The target is an antitoxin VbhA family protein from Janthinobacterium.

Target sequence: MPDIQPPATTDIVSLDAARQRRHYIDLANAHPAWLEIKASWALEGIELVDDNAVDAGRMIAGDITYAQLINELRIKHSRQTLSDSVAL

Starting antibody Fv, with VH and VL each numbered sequentially: VH: QVHLQQSGAELLRPGTSVKMSCKASGYTFTKYGMGWTKQRPGHGLEWIGDIFPVFGVVNYNEKFKGKATLTADKSSSTAYMQFSSLTSEDSAIYYCARKPLFSIDFDAYDYWGQGTSVTVSS VL: DIILTQDELSNPVTSGESVSISCRSSKSLLLSEGFTLLNWFLQRPGQSPQLLIYLASKRYSGVSDRFSGSGSGTDFTLEISRVKAEDVGVYYCQQDLDDPYTFGGGTKLEIK

Modelled complex:
Amino acid sequence: MPDIQPPATTDIVSLDAARQRRHYIDLANAHPAWLEIKASWALEGIELVDDNAVDAGRMIAGDITYAQLINELRIKHSRQTLSDSVAL
Amino acid sequence: QVHLQQSGAELLRPGTSVKMSCKASGYTFTKYGMGWTKQRPGHGLEWIGDIFPVFGVVNYNEKFKGKATLTADKSSSTAYMQFSSLTSEDSAIYYCARKPLFSIDFDAYDYWGQGTSVTVSS
Amino acid sequence: DIILTQDELSNPVTSGESVSISCRSSKSLLLSEGFTLLNWFLQRPGQSPQLLIYLASKRYSGVSDRFSGSGSGTDFTLEISRVKAEDVGVYYCQQDLDDPYTFGGGTKLEIK
Repeated sequence: MPDIQPPATTDIVSLDAARQRRHYIDLANAHPAWLEIKASWALEGIELVDDNAVDAGRMIAGDITYAQLINELRIKHSRQTLSDSVAL
Repeated sequence: QVHLQQSGAELLRPGTSVKMSCKASGYTFTKYGMGWTKQRPGHGLEWIGDIFPVFGVVNYNEKFKGKATLTADKSSSTAYMQFSSLTSEDSAIYYCARKPLFSIDFDAYDYWGQGTSVTVSS
Repeated sequence: DIILTQDELSNPVTSGESVSISCRSSKSLLLSEGFTLLNWFLQRPGQSPQLLIYLASKRYSGVSDRFSGSGSGTDFTLEISRVKAEDVGVYYCQQDLDDPYTFGGGTKLEIK
């Protein structure tokens, strides 16, 4: 499919998003409490992944509140559940 | 056995401050947040704010910003709430209640302390 | 702020009867599929509140199946079947969709 428009702006936004994501993951993984939470949930059979670390990092940085974080996680969970149901 | 033991009743004068405590036992303190609620006769229940001790993060109801200060001591599994510049409007029962941290499908105040009665009189 | 409105019960309830307690929200409490952010609490005389129902319809662990929560985005009902003396107290709905979290004014249940 030929692409007449250069996506350079999209590439710059994606690179900035990737840098910011890494920053939040590094923040979370450097925090002893996040490591304890990950270990605790793993004992209950729940693996917390990098997407969860991003959200924890945002809260540690003060960029979102806990209420905003938990509601974003609930929205993501709803989307995943609907996707799984459609897959048959 | 989960238990939240709150500090005793307080009789205080206007313009002073008070710091009340909520000592947690029977669970891992850092896996939960702690919320605080005000109850006055005829005014129902008001949410004051939540503290998440593992991160030291506090979310205040804007109505109580500058009035309430939420802190926690992880080593003693104790949450604290301090009220400043007391008035008769602060006379109430204050409850602490825990809530799970990072629980998607259960995020509600499931265990409550017995309440701390605060009376402000001249 | 989200305002939660609870009506008073018109009559004391006879032991063994069923009762419905309503809660109306000034804003939809539906966040997303499977997440309607309304909780129900009971405060018995002289006691602290206790959780009965979360996410509009889910019973908290150890709560009798006589308690049932239902509702859509703004209108919610707590049903109590076969009312017992231990059910006496004030029932509060509470939302945790938006900061500040808010409670309804409460509905007092009395048995005649």

All structures and binding outcomes here are computed predictions, not measurements.

## Round 1: Two phenylalanines and an asparagine

The variant with VH N59D, VH F102Y and VL F35G shows reduced predicted binding to the target. In the starting design, VH F102 rests against target W41, A56 and L69, VL F35 lies along target R74 and H77, and VH N59 only brushes the surface. The variant cannot be placed reliably, so its contacts are unknown. Losing the VL ring is one plausible cost.

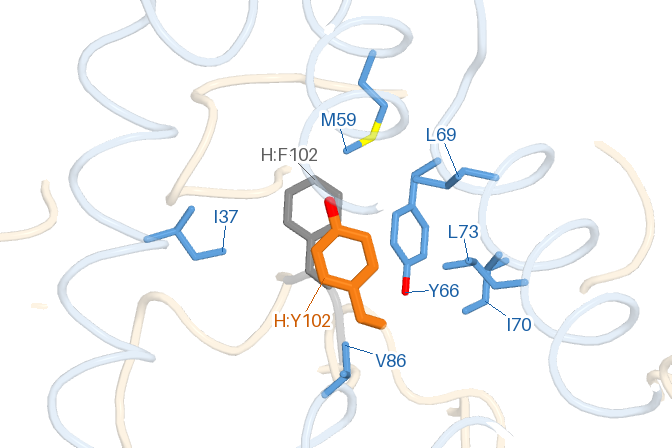
VH F102Y near target M59, Y66, L69 and L73, with the old side chain gray, the new one orange and target residues blue. Throughout, dashed lines are the polar contacts of just the one model drawn; the description keeps to bonds found in a majority of the models.

## Round 2: Small changes at the margins

Relative to the running best, VH M34I, VL E33D and VL D96S make the Fv a poorer predicted binder. Of the original residues, only VL E33 has a steady contact, a hydrogen bond from its backbone to target S78. Aspartate could in principle keep that bond, and with no dependable model of the variant, the contacts do not explain the drop.

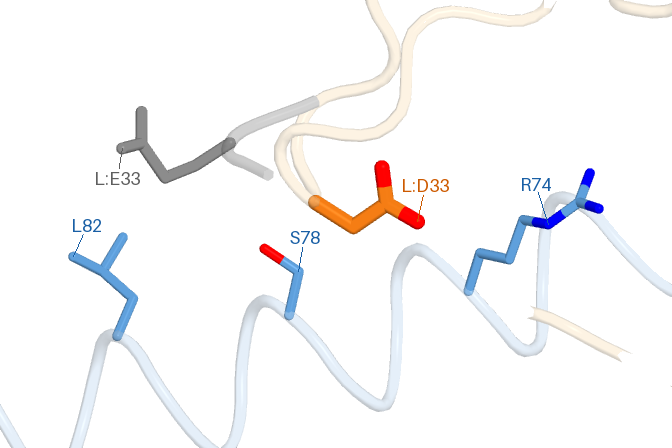
VL E33D beside target R74, S78 and L82.

## Round 3: Leucines turn polar

VL L37S and VL L97T likely make the Fv a much looser binder than the running best. VL L37 leans on target R74, while the backbone of VL L97 hydrogen-bonds to target N71. No convincing complex emerges with the replacements. Serine may be too short to reach the arginine.

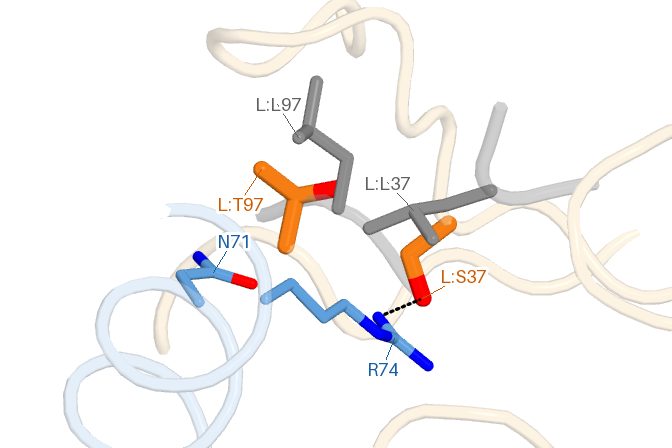
VL L37S and VL L97T with target N71 and R74.

## Round 4: Two methionines and an alanine

Predicted binding strength for the VH N59M, VH F102M and VL L97A variant seems far lower than for the running best. Methionine puts a flexible chain where the flat ring of VH F102 meets target W41 and L69, which may fit less well. The new arrangement is uncertain, however, and the other replacements could share the blame.

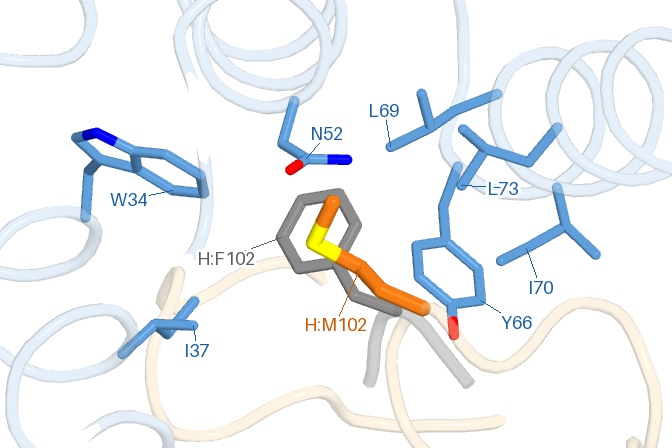
VH F102M among target W34, I37, Y66, L69 and L73.

## Round 5: Trading rings in CDR-L1

Adding VH V54M, VL F35D and VL L37Y should make binding little different. VH M54 keeps the contact with target I37 but gives up A33. VL D35 loses the old ring's contacts with target R74 and H77, while VL Y37 still lies against R74. Elsewhere, a backbone hydrogen bond to that arginine shifts from VH I104 to VL D96, VH F102 gains target M59, and VL S32 disengages. Gains and losses may roughly cancel, and the starting design stays.

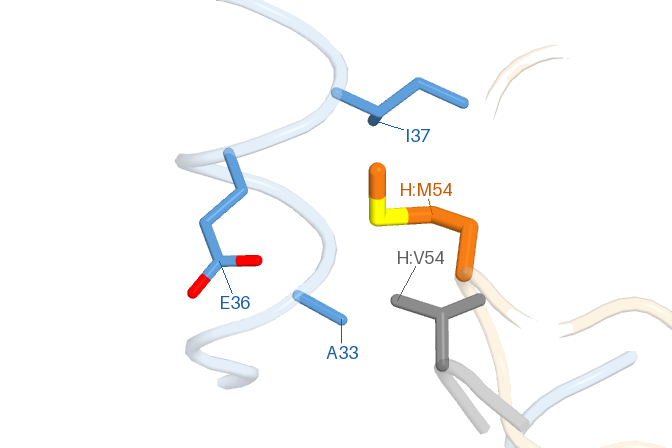
VH V54M next to target A33, E36 and I37.

## Round 6: Reshaping two heavy-chain loops

Probably, VH F52W, VH F102I and VH S103A leave the Fv binding the target less tightly. Target Y66 normally meets both the ring of VH F52 and the backbone of VH F102, with VH S103 just grazing it. The variant has no trustworthy bound structure, but enlarging one ring while removing the other could disturb this shared site.

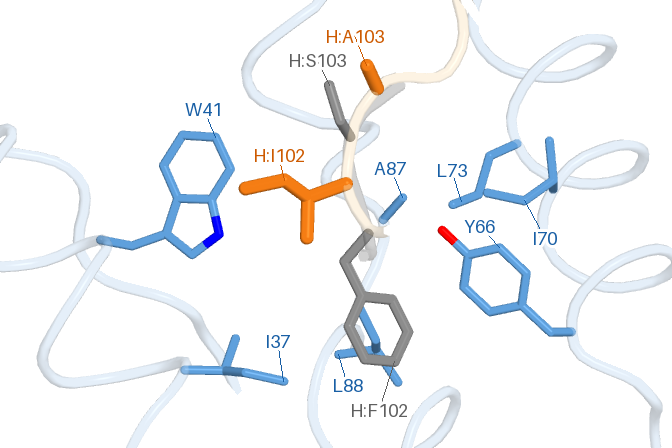
VH F102I and VH S103A near target W41, Y66, I70 and L73.

## Round 7: A longer acid in CDR-H3

The VH K31L, VH I104M and VH D107E variant shows sharply reduced predicted binding. Beforehand, VH K31 touches target S40, VH I104 nestles against target L73, R74 and H77, and VH D107 forms a hydrogen bond with target Y66 and a salt bridge with R74. Glutamate keeps the charge, but its extra carbon might misalign those bonds. The new contacts are too uncertain to check this.

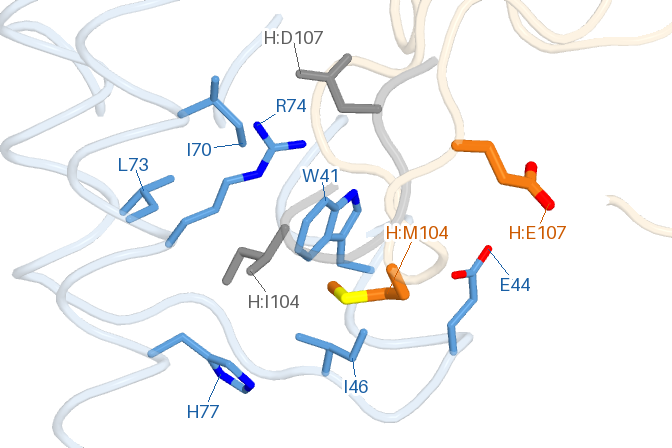
VH I104M and VH D107E, overlaid on the earlier design's pose, near target I70, L73, R74 and H77.

## Round 8: Three new charges

Relative to the running best, VH S103K, VH I104E and VL L31E are predicted to make the Fv a poorer binder. VH I104 and VL L31 both touch target R74, so acids might look attractive here. Yet they also cover target L73 and I75, respectively, and burying charge against such greasy residues is usually costly. That remains an inference, as the variant finds no clear placement.

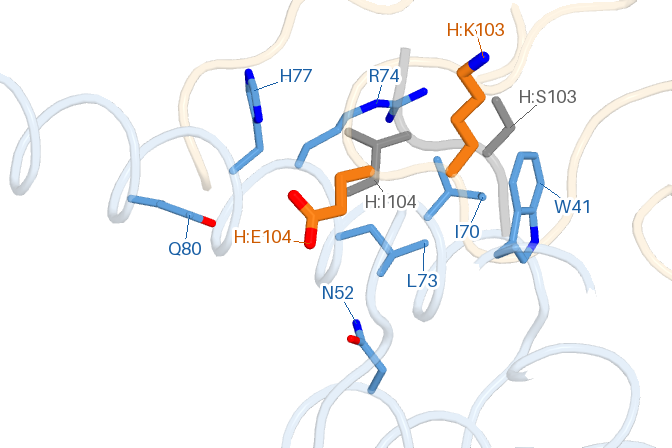
VH I104E and VH S103K with target W41, L73, R74 and H77.

## Round 9: Three light-chain positions

VL L37F, VL L97N and VL Y101T likely make the Fv a looser binder than the running best. The original residues meet target R74, N71 and A67, respectively, along one helix. Changing all three may upset how the light chain sits there, though no reliable structure shows which matters.

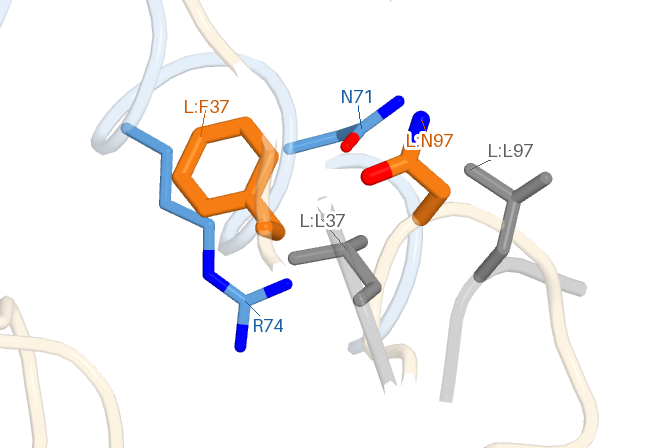
VL L37F and VL L97N beside target N71 and R74.

## Round 10: Moving an aspartate

Predicted binding strength for the VH F106D and VL D96N variant seems far higher than for the running best. Both replacements are carried forward.

Direct contacts explain little of this. Neither old residue touches the target steadily, nor does VH D106, and VL N96 only skims target R74. Elsewhere, VH F55 gains target A33, VH V57 gains target I60, and VH N59 hydrogen-bonds to the backbone of target Y66, while VH K31, P100 and I104 give up some contact. The pair may work indirectly by changing how the loops settle.

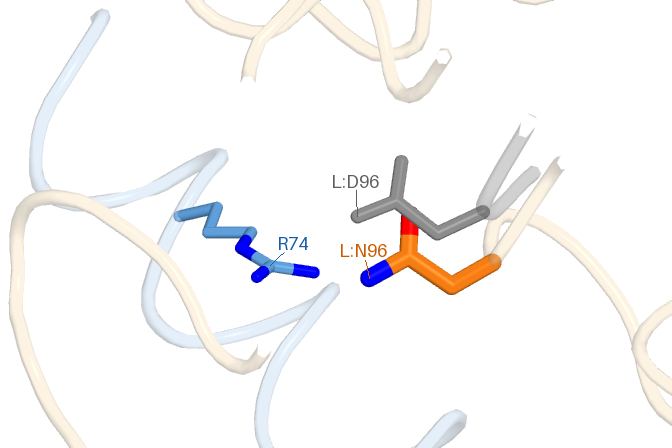
VL D96N next to target R74.

## Round 11: One ring in, one ring out

Adding VH V54F and VH F102M should make binding much weaker. In the running best, VH V54 touches target A33, and VH F102 is surrounded by target I37, M59, Y66, L69 and L73. The variant's contacts cannot be assigned. A second large loss involving VH M102 suggests that this pocket prefers a ring, although crowding by VH F54 is also possible.

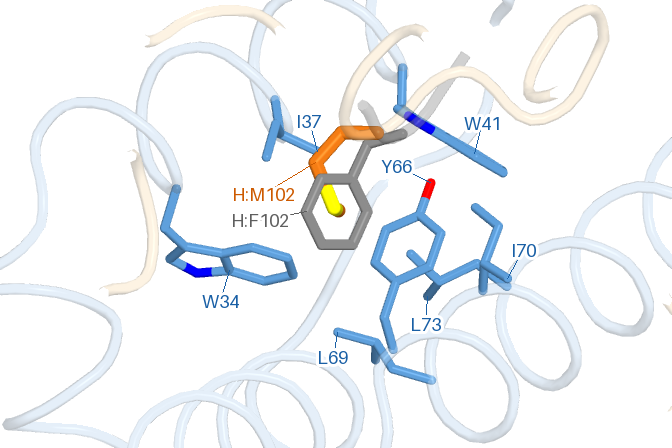
VH F102M, overlaid on the earlier design's pose, among target I37, W41, Y66, L69 and L73.

## Round 12: Adding hydroxyls

Probably, VH F52Y, VH F102Y and VL Y101I leave the Fv binding far less tightly. Both VH phenylalanines lie against target Y66, and VL Y101 touches target A67. A buried hydroxyl needs a hydrogen-bond partner, and either new tyrosine might lack one in this setting. Without a credible complex, the effects cannot be separated.

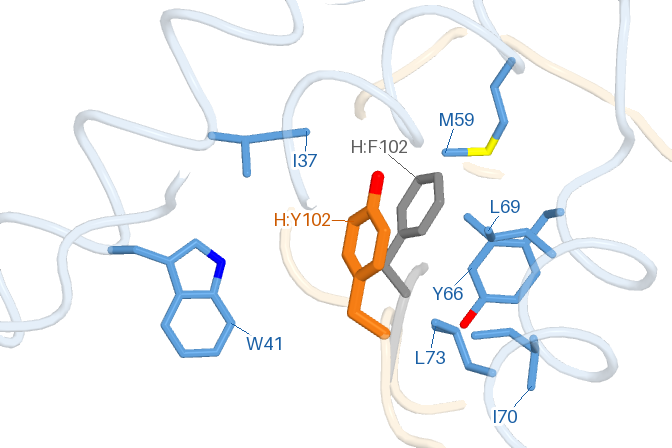
VH F102Y surrounded by target W41, M59, Y66, L69 and L73.

## Round 13: Two hydrophobes and an acid

The VH T30V, VH L101F and VL L37D variant shows improved predicted binding and becomes the running best. VH V30 reaches target A33 and I37, where threonine has no lasting contact. VH F101 keeps leucine's contact with target Y66 and extends to W34 and M59. VL D37 turns simple packing against target R74 into a salt bridge.

Each replacement suits its surroundings, with nonpolar groups on nonpolar surface and an acid beside a base, so any could contribute. VH K31 also gains a salt bridge to target E44, while VH F55 and F102 shed some packing.

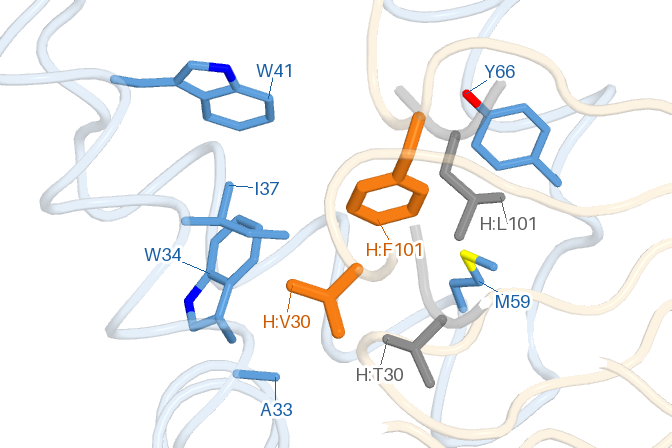
VH L101F and VH T30V with target A33, W34, I37, M59 and Y66.

## Round 14: Tyrosines and a proline

Relative to the running best, VH N59Y, VH F102Y and VL Y101P make the Fv a better predicted binder, and all three are kept. VH Y59 preserves the contact with target T65 and the hydrogen bond to the Y66 backbone, while adding packing against target M59 and Y66. VL P101 lets go of target A67.

By now, VH F102 already sits beside target N52 and D55, and tyrosine hydrogen-bonds to both while staying against W41, L69 and L73. Those nearby polar partners may explain why VH F102Y fares better here than in rounds 1 and 12, but its companion replacements differ too.

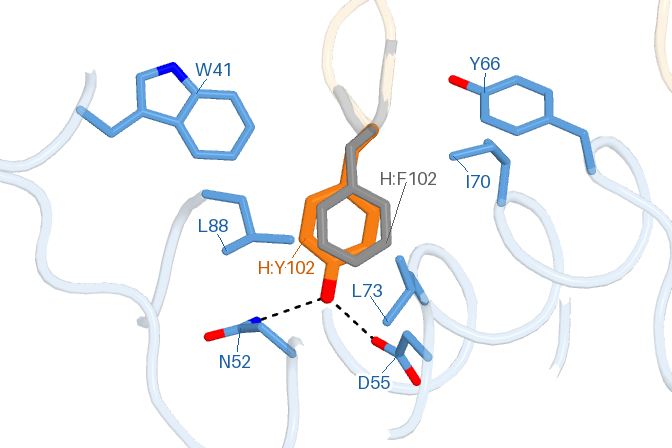
VH F102Y among target W41, N52, D55, L73 and L88.

## Round 15: An amide for a ring

VH Y102Q, VL S32H and VL L97I likely make the Fv a much looser binder than the running best. Glutamine can form hydrogen bonds but lacks the broad face that VH Y102 offers its pocket. Histidine might also disrupt the bond from VL S32 to target S78. Both ideas are tentative because the variant's position is unresolved.

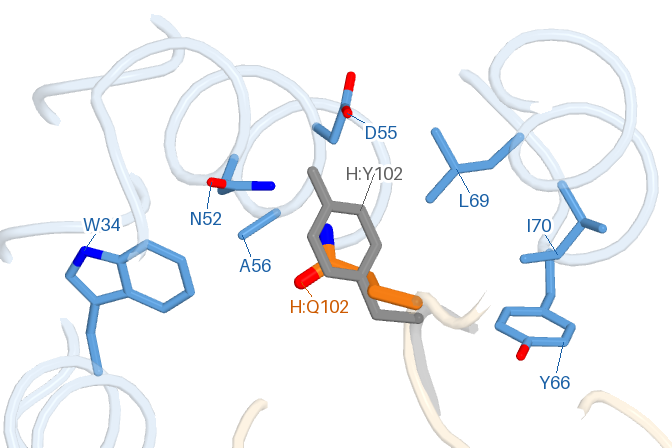
VH Y102Q near target N52, D55, Y66 and L69.

## Round 16: Relocating a phenylalanine

Predicted binding strength for the VH F52L and VH D107F variant seems far lower than for the running best. VH L52 retains target Y66 but loses M59. VH F107 settles against target Y66, A67 and I70 at the price of the salt bridge to R74, and VH V30, V54 and V57 each lose some packing. The added hydrophobic contact apparently cannot repay these losses.

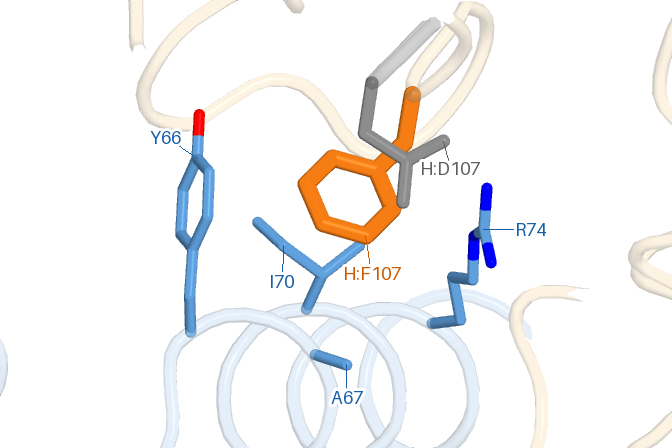
VH D107F beside target Y66, A67, I70 and R74.

## Round 17: Alanine and arginine

Adding VH F55A and VH Y102R should make binding much weaker. VH F55 spans target H31, W34, A56, M59 and I60, far more surface than alanine can cover. VH R102 could conceivably pair with target D55, but it brings charge into a largely hydrophobic pocket. No well-defined complex results, which is consistent with removing two aromatic anchors at once.

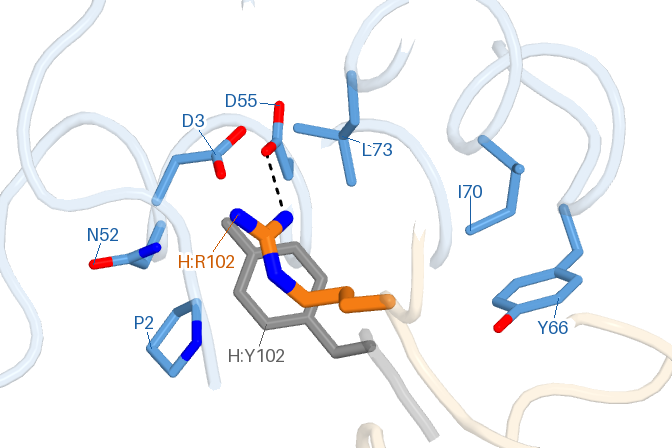
VH Y102R with target N52, D55, Y66 and L73.

## Round 18: Like for like

Probably, VH K31R and VH I104L leave the Fv binding about as tightly. VH R31 keeps the contact with target W41 and the salt bridge to E44, adding a hydrogen bond to S40. VH L104 reproduces isoleucine's contacts with target L73, R74 and H77, while VH V54 and V57 lose a little packing. Similar chemistry seems to do a similar job, and neither replacement is kept.

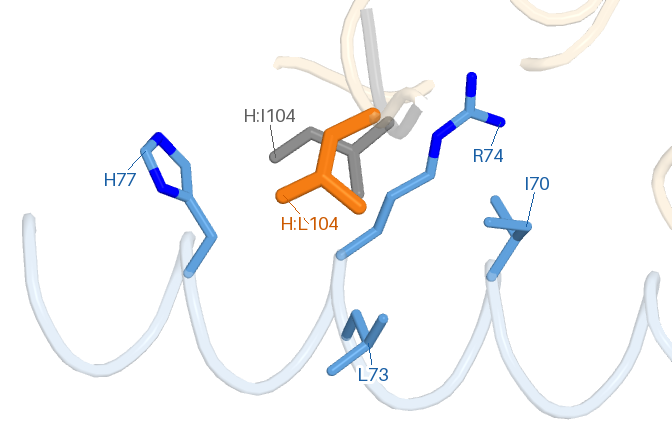
VH I104L against target I70, L73, R74 and H77.

## What this target wants

The overall best is the round 14 design, predicted to bind far better than the start and with a confidently modelled interface. It carries VH T30V, N59Y, L101F, F102Y and F106D, plus VL L37D, D96N and Y101P.

Final sequence: VH: QVHLQQSGAELLRPGTSVKMSCKASGYTFVKYGMGWTKQRPGHGLEWIGDIFPVFGVVYYNEKFKGKATLTADKSSSTAYMQFSSLTSEDSAIYYCARKPFYSIDDDAYDYWGQGTSVTVSS VL: DIILTQDELSNPVTSGESVSISCRSSKSLLLSEGFTDLNWFLQRPGQSPQLLIYLASKRYSGVSDRFSGSGSGTDFTLEISRVKAEDVGVYYCQQNLDDPPTFGGGTKLEIK

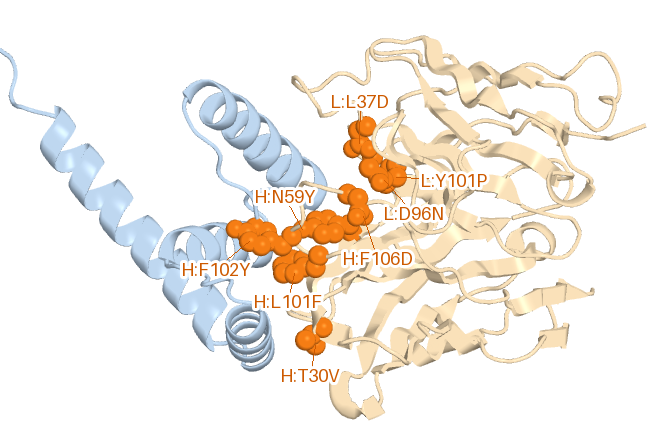
The whole final complex, with the target pale blue, the binder pale orange and side chains that differ from the start as orange spheres.

The predictions favor an aromatic heavy-chain surface. VH F52, F55, Y59 and F101 cover the patch around target W34, M59 and Y66, supported by valines at VH 30, 54 and 57. VH 102 appears to need a ring against target W41, L69 and L73, with tyrosine suitable when it can reach target N52 and D55.

Around that core, the models favor matched charges: aspartates at VH 107 and VL 37 for target R74, and lysine or arginine at VH 31 for target E44. Nonpolar side chains suit VH 104 and VL 31, which cover the hydrophobic neighbors of target R74. VH D106 and VL N96 are favored as a pair despite scarcely touching the target.

The predictions argue against nonaromatic residues at VH 102, shrinking VH F52 or F55, replacing VH D107, and putting acids at VH 104 or VL 31. Every round changes several residues, so these preferences rest on combinations, and the same replacement can fare differently in different company.